# Nanobody swaps against human IgGFc-binding protein (FCGBP)

Target sequence: AECQAWGDPHYVTLDGHRFNFQGTCEYLLSAPCHGPPLGAENFTVTVANEHRGSQAVSYTRSVTLQIYNHSLTLSARWPRKLQVDGVFVTLPFQLDSLLHAHLSGADVVVTTTSGLSLAFDGDSFVRLRVPAAYAGSLCGLCGNYNQDPADDLKAVGGKPAGWQVGGAQGCGECVSKPCPSPCT

Starting nanobody: QVQLVESGGALVQPGGSLRLSCAASGFTFSDYYMRWYRQAPGKEREWVAVIMDSGEYTKYEDSVKGRFTISRDDARNTVYLQMNSLKPEDTAVYYCAKEEWYEGEDHWGQGTQVTVSS

The two are predicted to dock like this:
Amino acid sequence: AECQAWGDPHYVTLDGHRFNFQGTCEYLLSAPCHGPPLGAENFTVTVANEHRGSQAVSYTRSVTLQIYNHSLTLSARWPRKLQVDGVFVTLPFQLDSLLHAHLSGADVVVTTTSGLSLAFDGDSFVRLRVPAAYAGSLCGLCGNYNQDPADDLKAVGGKPAGWQVGGAQGCGECVSKPCPSPCT
Amino acid sequence: QVQLVESGGALVQPGGSLRLSCAASGFTFSDYYMRWYRQAPGKEREWVAVIMDSGEYTKYEDSVKGRFTISRDDARNTVYLQMNSLKPEDTAVYYCAKEEWYEGEDHWGQGTQVTVSS
């Protein structure tokens, strides 16, 4: 299944639920929140969002995959490039037998032996593909992956901002400005 | 077997227009993002445009933005590239491509020649 964040932004969950959300903090896109299924690799995917002129909408500035004790980041600040653990690597990139990253059109695509795959177009379009082995174990903006689109935001009471994992602590959600600082 | 057949390439004057077509077969066309690439003589192939499987998202390389339009017709399994305001630097073989993540590169066709010359 594929989760998408695109445009300003439009989200499509792993279960096909569609919603819009204009937050400008860092948010959990997907992770196995109670640990991965037996035999499956743990991971975390987060996005950092920003305004780009208009305060009415936001865009995905960067996406970070944490897997295999590594952090892989794709960003609109450096299209068609990849940082691994904070260091730029040459594409195509191979990390042992665990993952491969390459250019496909405007996208940087990361594929893993666990079956998890991520693409970012260097602007605002994130695509996350998650294998069926994770069904029912996930949380975040991409939903819980249970084939029921109606319950994908239930864990946060229908409020996507409940998936904030970065930005201002203690001030609530960052809905009107970038979150390098608190809402103070 | 994936097959992609481009057509519509021609010799055209600067400022002119062309519409390229790509007929696709051997896969469920409506499930895939489709792309156009081009390769000028002596240069590496470069990405030109992409269209989402739903058609809701398109993206263009900067040098063609505002001049080229990608579109798709899922009933005919065909992707199009409308090229307007053509420039000599647009001279290239144009390739239609089906997006592929796991093989390290897209599948592409044999290409169609576009030549922009006065």
């Amino acid at each position: 299944a594929e989760c998408q964040a695109w445009g300003d932004p439009h989200y499509v969950t792993l279960d096909g639920h569609r919603f819009n959300f204009q937050g400008t903090c860092e948010y959990l896109l997907s992770a196995p929140c109670h640990g991965p299924p037996l035999g499956a690799e743990n991971f975390t995917v987060t996005v950092a969002n920003e305004h780009r002129g208009s305060q009415a909408v936001s865009y995905t500035r960067s996406v970070t995959l944490q897997i295999y004790n590594h952090s892989l980041t794709l960003s609109a600040r450096w299209p068609r490039k990849l940082q691994v653990d904070g260091v730029f690597v040459t594409l195509p990139f191979q990390l042992d037998s665990l993952l491969h990253a390459h250019l496909s059109g405007a996208d940087v695509v990361v594929t893993t032996t666990s079956g998890l795959s991520l693409a970012f177009d260097g602007d605002s379009f994130v695509r996350l593909r998650v294998p069926a082995a994770y069904a029912g174990s996930l949380c975040g903006l991409c939903g819980n992956y249970n084939q029921d689109p109606a319950d994908d935001l239930k864990a946060v009471g229908g409020k996507p901002a409940g998936w904030q994992v970065g930005g201002a602590q203690g001030c609530g959600e960052c809905v009107s400005k970038p979150c390098p600082s608190p809402c103070t | 077997q994936v097959q992609l057949v481009e057509s519509g390439g021609a010799l055209v004057q600067p400022g002119g227009s062309l519409r390229l077509s790509c007929a696709a077969s051997g896969f469920t066309f409506s499930d895939y993002y489709m792309r156009w690439y081009r390769q000028a003589p002596g240069k590496e192939r470069e990405w030109v445009a992409v269209i989402m499987d739903s058609g809701e998202y398109t993206k263009y390389e900067d040098s063609v933005k505002g001049r080229f339009t990608i579109s798709r017709d899922d009933a005919r399994n065909t992707v199009y590239l409308q090229m307007n305001s053509l420039k000599p630097e647009d001279t290239a073989v144009y390739y239609c491509a089906k997006e592929e993540w796991y093989e390290g590169e897209d599948h592409w066709g044999q290409g169609t020649q576009v030549t922009v010359s006065s």

The site spans target strands bearing Val109, Ala119, Arg127 and Arg129, and loops bearing Gly105, Asp121 and Phe125. Numbering is sequential along each chain; CDR1–3 are the binder's recognition loops. All structures and binding changes are computed predictions, not measurements.

## p.Tyr102Thr

Q: Binder Tyr102 (CDR3) rests against target Thr111 and hydrogen-bonds to Ser117. What does threonine do to affinity?

A: Predicted affinity holds steady, so the starting nanobody remains the working design. Threonine merely brushes target His100, suggesting tyrosine's contacts are dispensable.

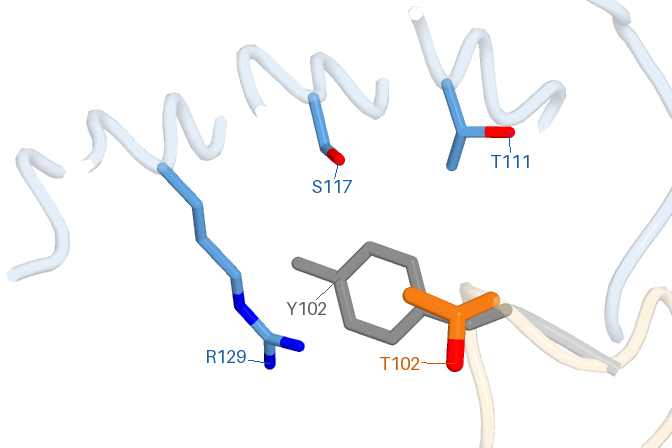
p.Tyr102Thr (old side chain gray, new orange) beside target Thr111, Ser117 and Arg129 (blue). In every panel, a dashed line is a polar contact in that particular model; the text follows the consensus of the predictions, so the two can differ.

## p.Val50Ser/p.Met52Tyr

Q: In CDR2, Val50 has no stable contact and Met52 lies against target Phe125. What are these swaps likely to do to binding?

A: They greatly enhance predicted binding, and both are kept. Ser50 grazes target Gly105 and Ala106; Tyr52 meets target Phe125 and Arg127 and hydrogen-bonds to Asp107. Its hydroxyl-bearing ring may suit this partly polar patch, but neither swap is tested alone.

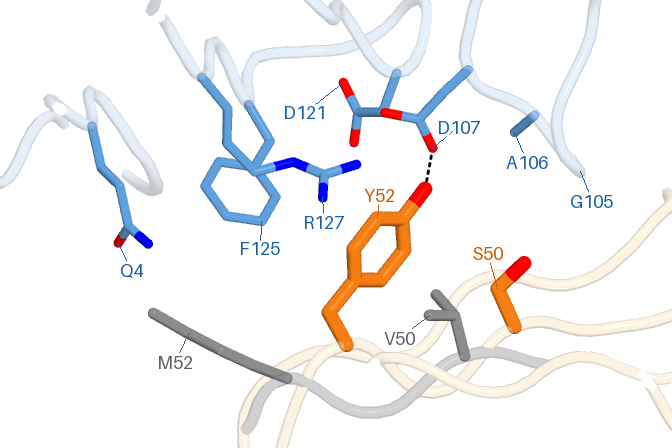
p.Val50Ser/p.Met52Tyr with target Gly105, Asp107, Phe125 and Arg127.

## p.Asp53Pro

Q: Asp53 (CDR2) makes no lasting target contact. Does proline give better affinity than the working design has?

A: No, predicted affinity is about equal, and the swap is dropped. Proline also lacks contacts, while binder Tyr52 switches its hydrogen bond from target Asp107 to Gln4, perhaps an even trade.

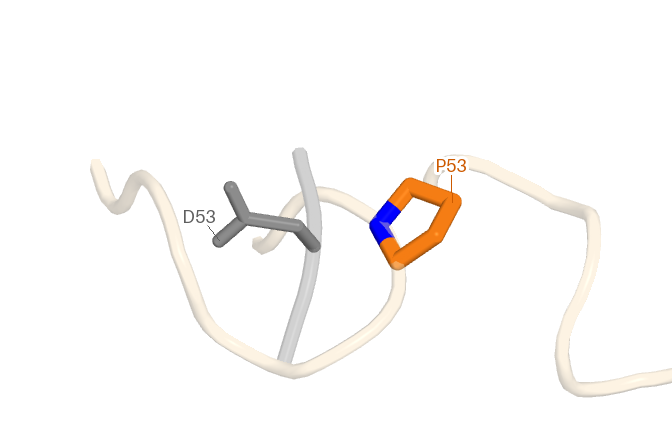
p.Asp53Pro, with no target residue close enough to show.

## p.Gly104Asn

Q: Gly104 (CDR3) skims target His100 and His102. How does asparagine affect recognition?

A: Modelled recognition suffers despite a new hydrogen bond to target His100, so glycine stays. The loop may need glycine's backbone freedom.

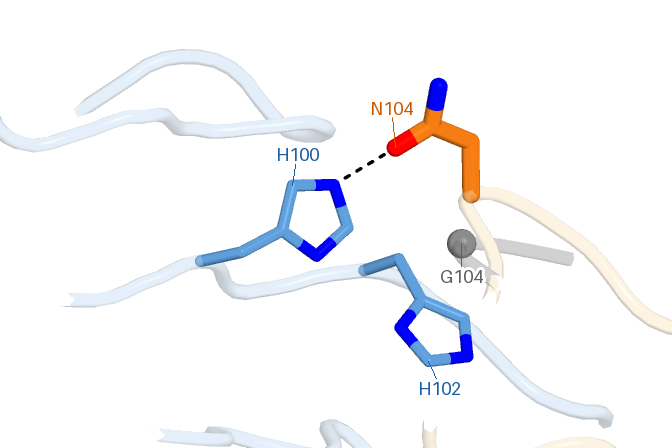
p.Gly104Asn beside target His100 and His102.

## p.Ser50Thr/p.Glu100Asp

Q: Ser50 (CDR2) grazes target Gly105 and Ala106; Glu100 (CDR3) hydrogen-bonds through its backbone to target His102. Which direction does binding move?

A: Downward in the prediction, and the candidate is discarded. The backbone bond survives, but binder Tyr33 and Lys59 lose their packing against target Phe125 and Ala106 respectively, possibly explaining the decline.

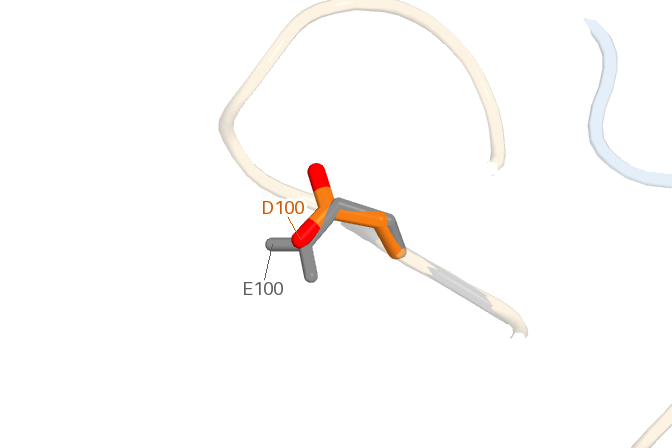
p.Glu100Asp, with no target residue within drawing range.

## p.Tyr32Glu

Q: Tyr32 (CDR1) has no consistent target partner. What is the expected affinity change with glutamate?

A: A slight predicted increase, making this the working design. Glutamate has no partner either, so contacts do not explain the gain.

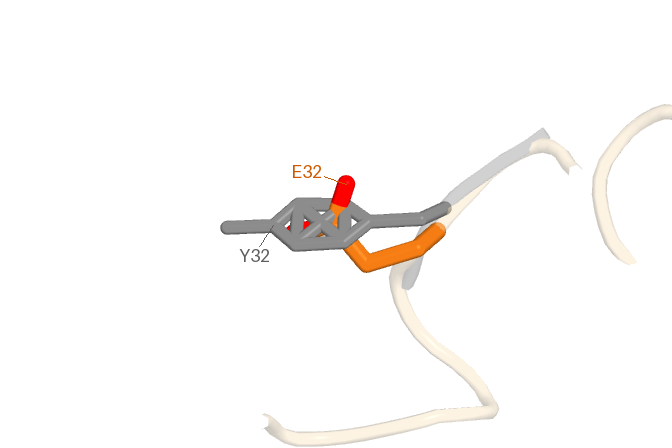
p.Tyr32Glu, with no target residue near enough to appear.

## p.Glu99Asp/p.Gly104Gln/p.Glu105Leu

Q: In CDR3, Glu99 forms a salt bridge with target Arg127 near the like-charged Asp107. Binder Gly104 skims target His100 and, like binder Glu105, His102. What do these swaps do to affinity?

A: They lower predicted affinity sharply and are rejected. Asp99 keeps the bridge, but Gln104 and Leu105 lack stable contacts. Binder Asp106 loses target Ser104, and binder Lys59 loses its bridge to target Asp121. These losses may contribute, though no single swap can be blamed.

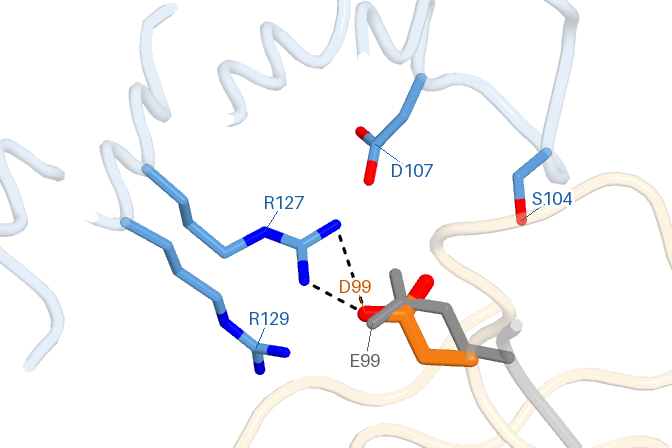
p.Glu99Asp among target Ser104, Asp107, Arg127 and Arg129.

## p.Tyr33Asn/p.Glu99Asp

Q: Tyr33 (CDR1) lies against target Phe125 and Arg127 and hydrogen-bonds to Gln4; Glu99 (CDR3) pairs with target Arg127. What is this combination likely to do to binding?

A: It greatly diminishes predicted binding and is dropped. Asp99 retains the salt bridge, while Asn33 hardly reaches Arg127. Lost aromatic packing could be responsible, as could the shorter acid.

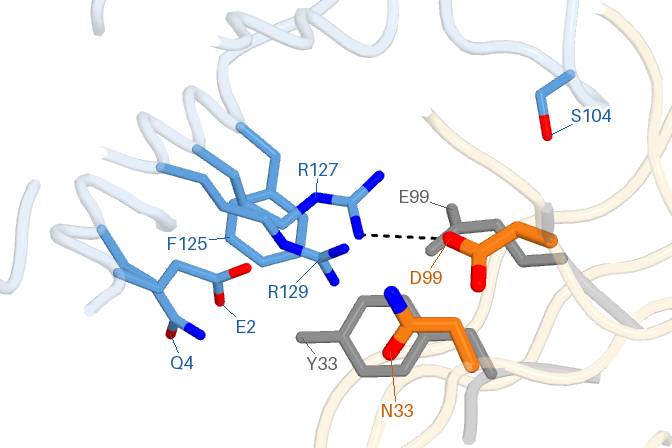
p.Tyr33Asn/p.Glu99Asp with target Gln4, Phe125, Arg127 and Arg129.

## p.Ser50Thr/p.Tyr52Asn/p.Asp53Pro

Q: In CDR2, Ser50 grazes target Gly105, Tyr52 engages target Asp107 and Phe125, and Asp53 lacks contacts. Does this candidate have better affinity than the working design?

A: Yes, predicted affinity is better, and all three swaps carry forward. None of the new residues holds a target contact, so contacts leave the gain unexplained. Together they might favor a useful loop shape.

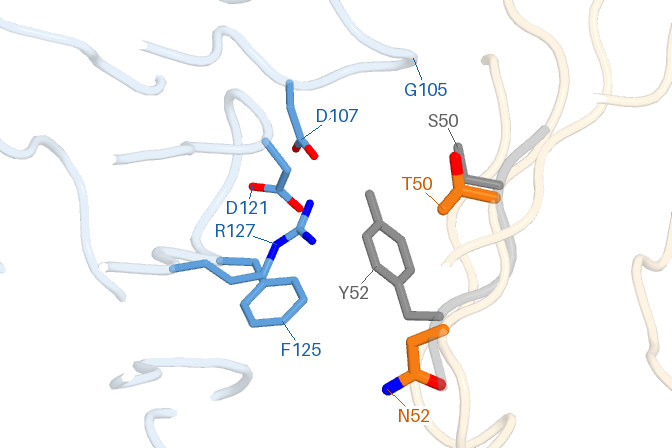
p.Ser50Thr/p.Tyr52Asn with target Gly105, Asp107 and Phe125.

## p.Trp101Glu

Q: Trp101 (CDR3) nestles against target Val109, Ser117, Leu118, Ala119, Arg127 and Arg129. How does glutamate affect recognition?

A: Modelled recognition suffers badly, so tryptophan stays. Glutamate gains a salt bridge to target Arg129 and a backbone hydrogen bond to Thr111, but most packing disappears, and binder Glu99 loses its own Arg129 bridge. A small charged group apparently cannot replace the broad ring on this partly hydrophobic surface.

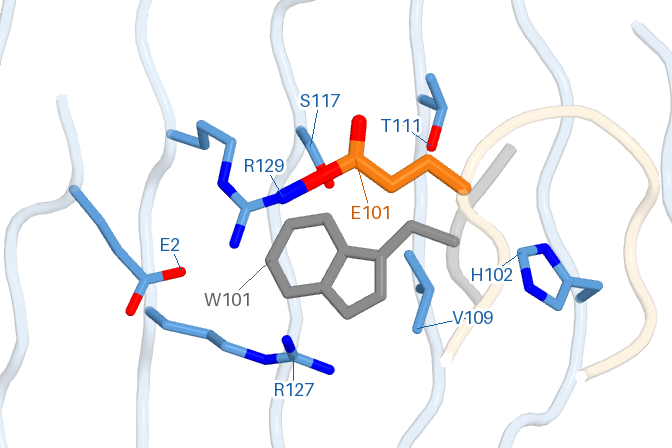
p.Trp101Glu with target Val109, Thr111, Ser117, Arg127 and Arg129.

## p.Asn52Met/p.Pro53Ser/p.Glu100Val

Q: Asn52 and Pro53 (CDR2) lack lasting contacts; the backbone of Glu100 (CDR3) bonds to target His102. Which way does binding move?

A: Predicted binding moves downward, leaving the working design unchanged. Met52 reaches target Phe125, Ser53 stays unengaged and Val100 keeps the backbone bond, so contacts offer no clear cause.

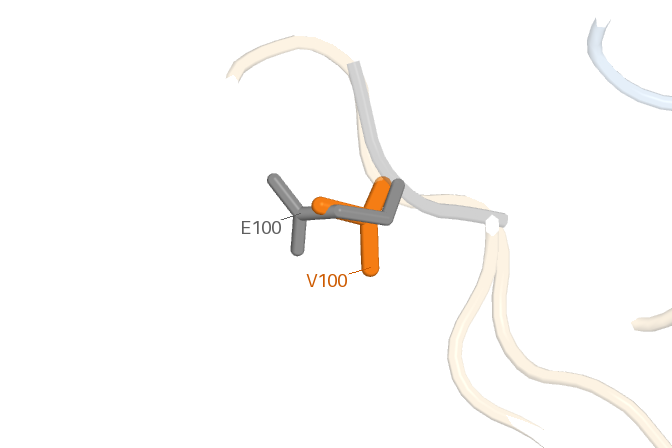
p.Glu100Val, with no target residue close enough to draw.

## p.Gly104Ser

Q: Gly104 (CDR3) lightly touches target His100 and His102. What affinity change is expected with serine?

A: A predicted decrease, so glycine remains. Serine only brushes His102, and binder Glu99 loses its bridge to target Arg129. As with asparagine, adding a side chain may disturb the loop.

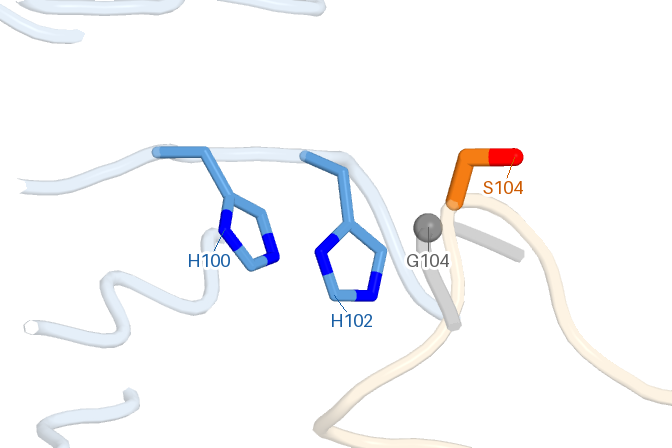
p.Gly104Ser beside target His100 and His102.

## p.Tyr33Phe/p.Asn52Met/p.Pro53Ser

Q: Tyr33 (CDR1) leans on target Phe125 and Arg127, while Asn52 and Pro53 (CDR2) have no stable partners. What do these swaps do to affinity?

A: They lower predicted affinity slightly and are not kept. Phe33 preserves the packing and Met52 adds contact with Phe125, leaving the dip unexplained.

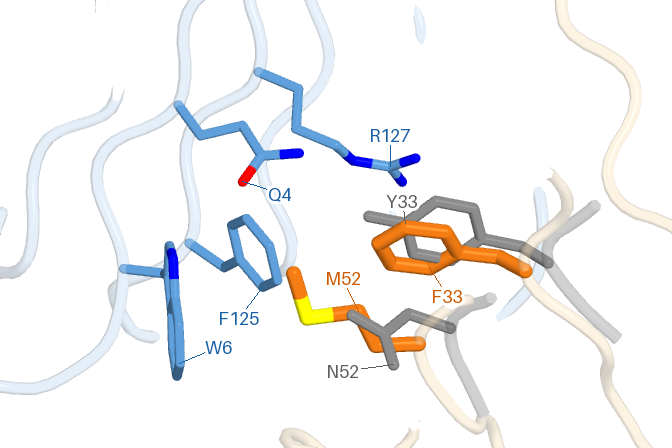
p.Tyr33Phe/p.Asn52Met with target Gln4, Trp6, Phe125 and Arg127.

## p.Asn52Met/p.Glu100Asp

Q: Asn52 (CDR2) is unengaged, and Glu100 (CDR3) makes its backbone bond to target His102. What is this pair likely to do to binding?

A: Essentially nothing, by prediction, so the working design stands. Met52 settles against target Trp6 and Phe125, while Asp100 loses the bond and only grazes target His102 and Ser104. Gain and loss may cancel.

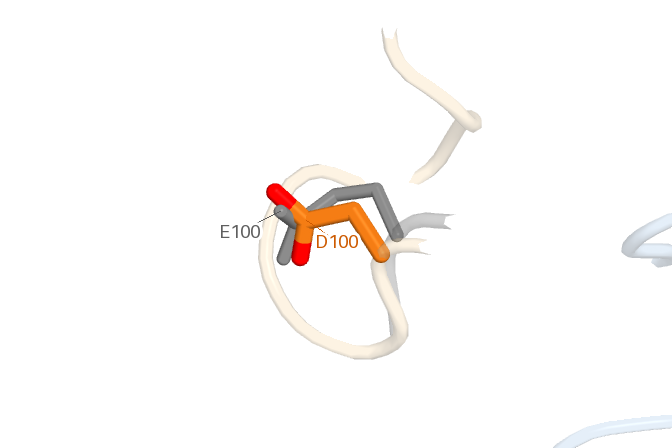
p.Glu100Asp, with no target residue near enough to show.

## What this target wants

The best design carries p.Tyr32Glu/p.Val50Thr/p.Met52Asn/p.Asp53Pro. Its interface is confidently modelled, and its predicted binding far exceeds the starting nanobody's.

Final sequence: QVQLVESGGALVQPGGSLRLSCAASGFTFSDEYMRWYRQAPGKEREWVATINPSGEYTKYEDSVKGRFTISRDDARNTVYLQMNSLKPEDTAVYYCAKEEWYEGEDHWGQGTQVTVSS

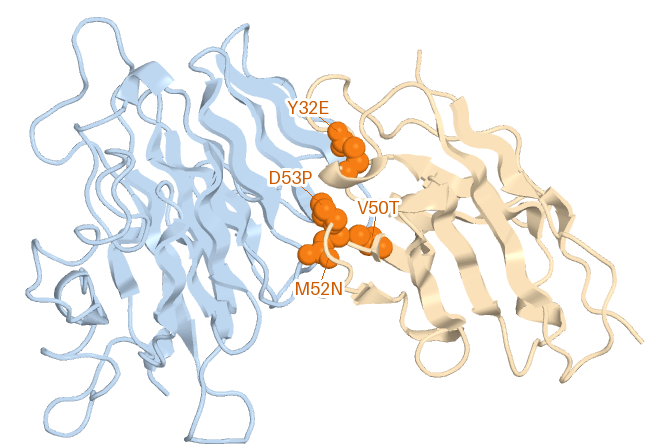
The final complex, with target pale blue, binder pale orange and changed side chains as orange spheres.

The predictions favor tryptophan at binder position 101 across the target's strands, an aromatic ring at 33 against target Phe125 and Arg127, and glutamate at 99 pairing with target Arg127 and Arg129. The evidence for 33 and 99 comes only from combined swaps.

Binder Arg35, Tyr37, Trp47 and Asp106 hold the target's Ser104–Asp107 stretch, while binder Tyr57 and Lys59 meet target Asp121; alternatives there are untested. Binder Glu32 is slightly favored, and Thr50, Asn52 and Pro53 are favored as a group, all without stable contacts. Position 102 tolerates threonine.

The predictions discourage replacing binder Gly104, trading Trp101 for an acid, or the combinations that shorten Glu99. An extra contact alone does not ensure better predicted binding.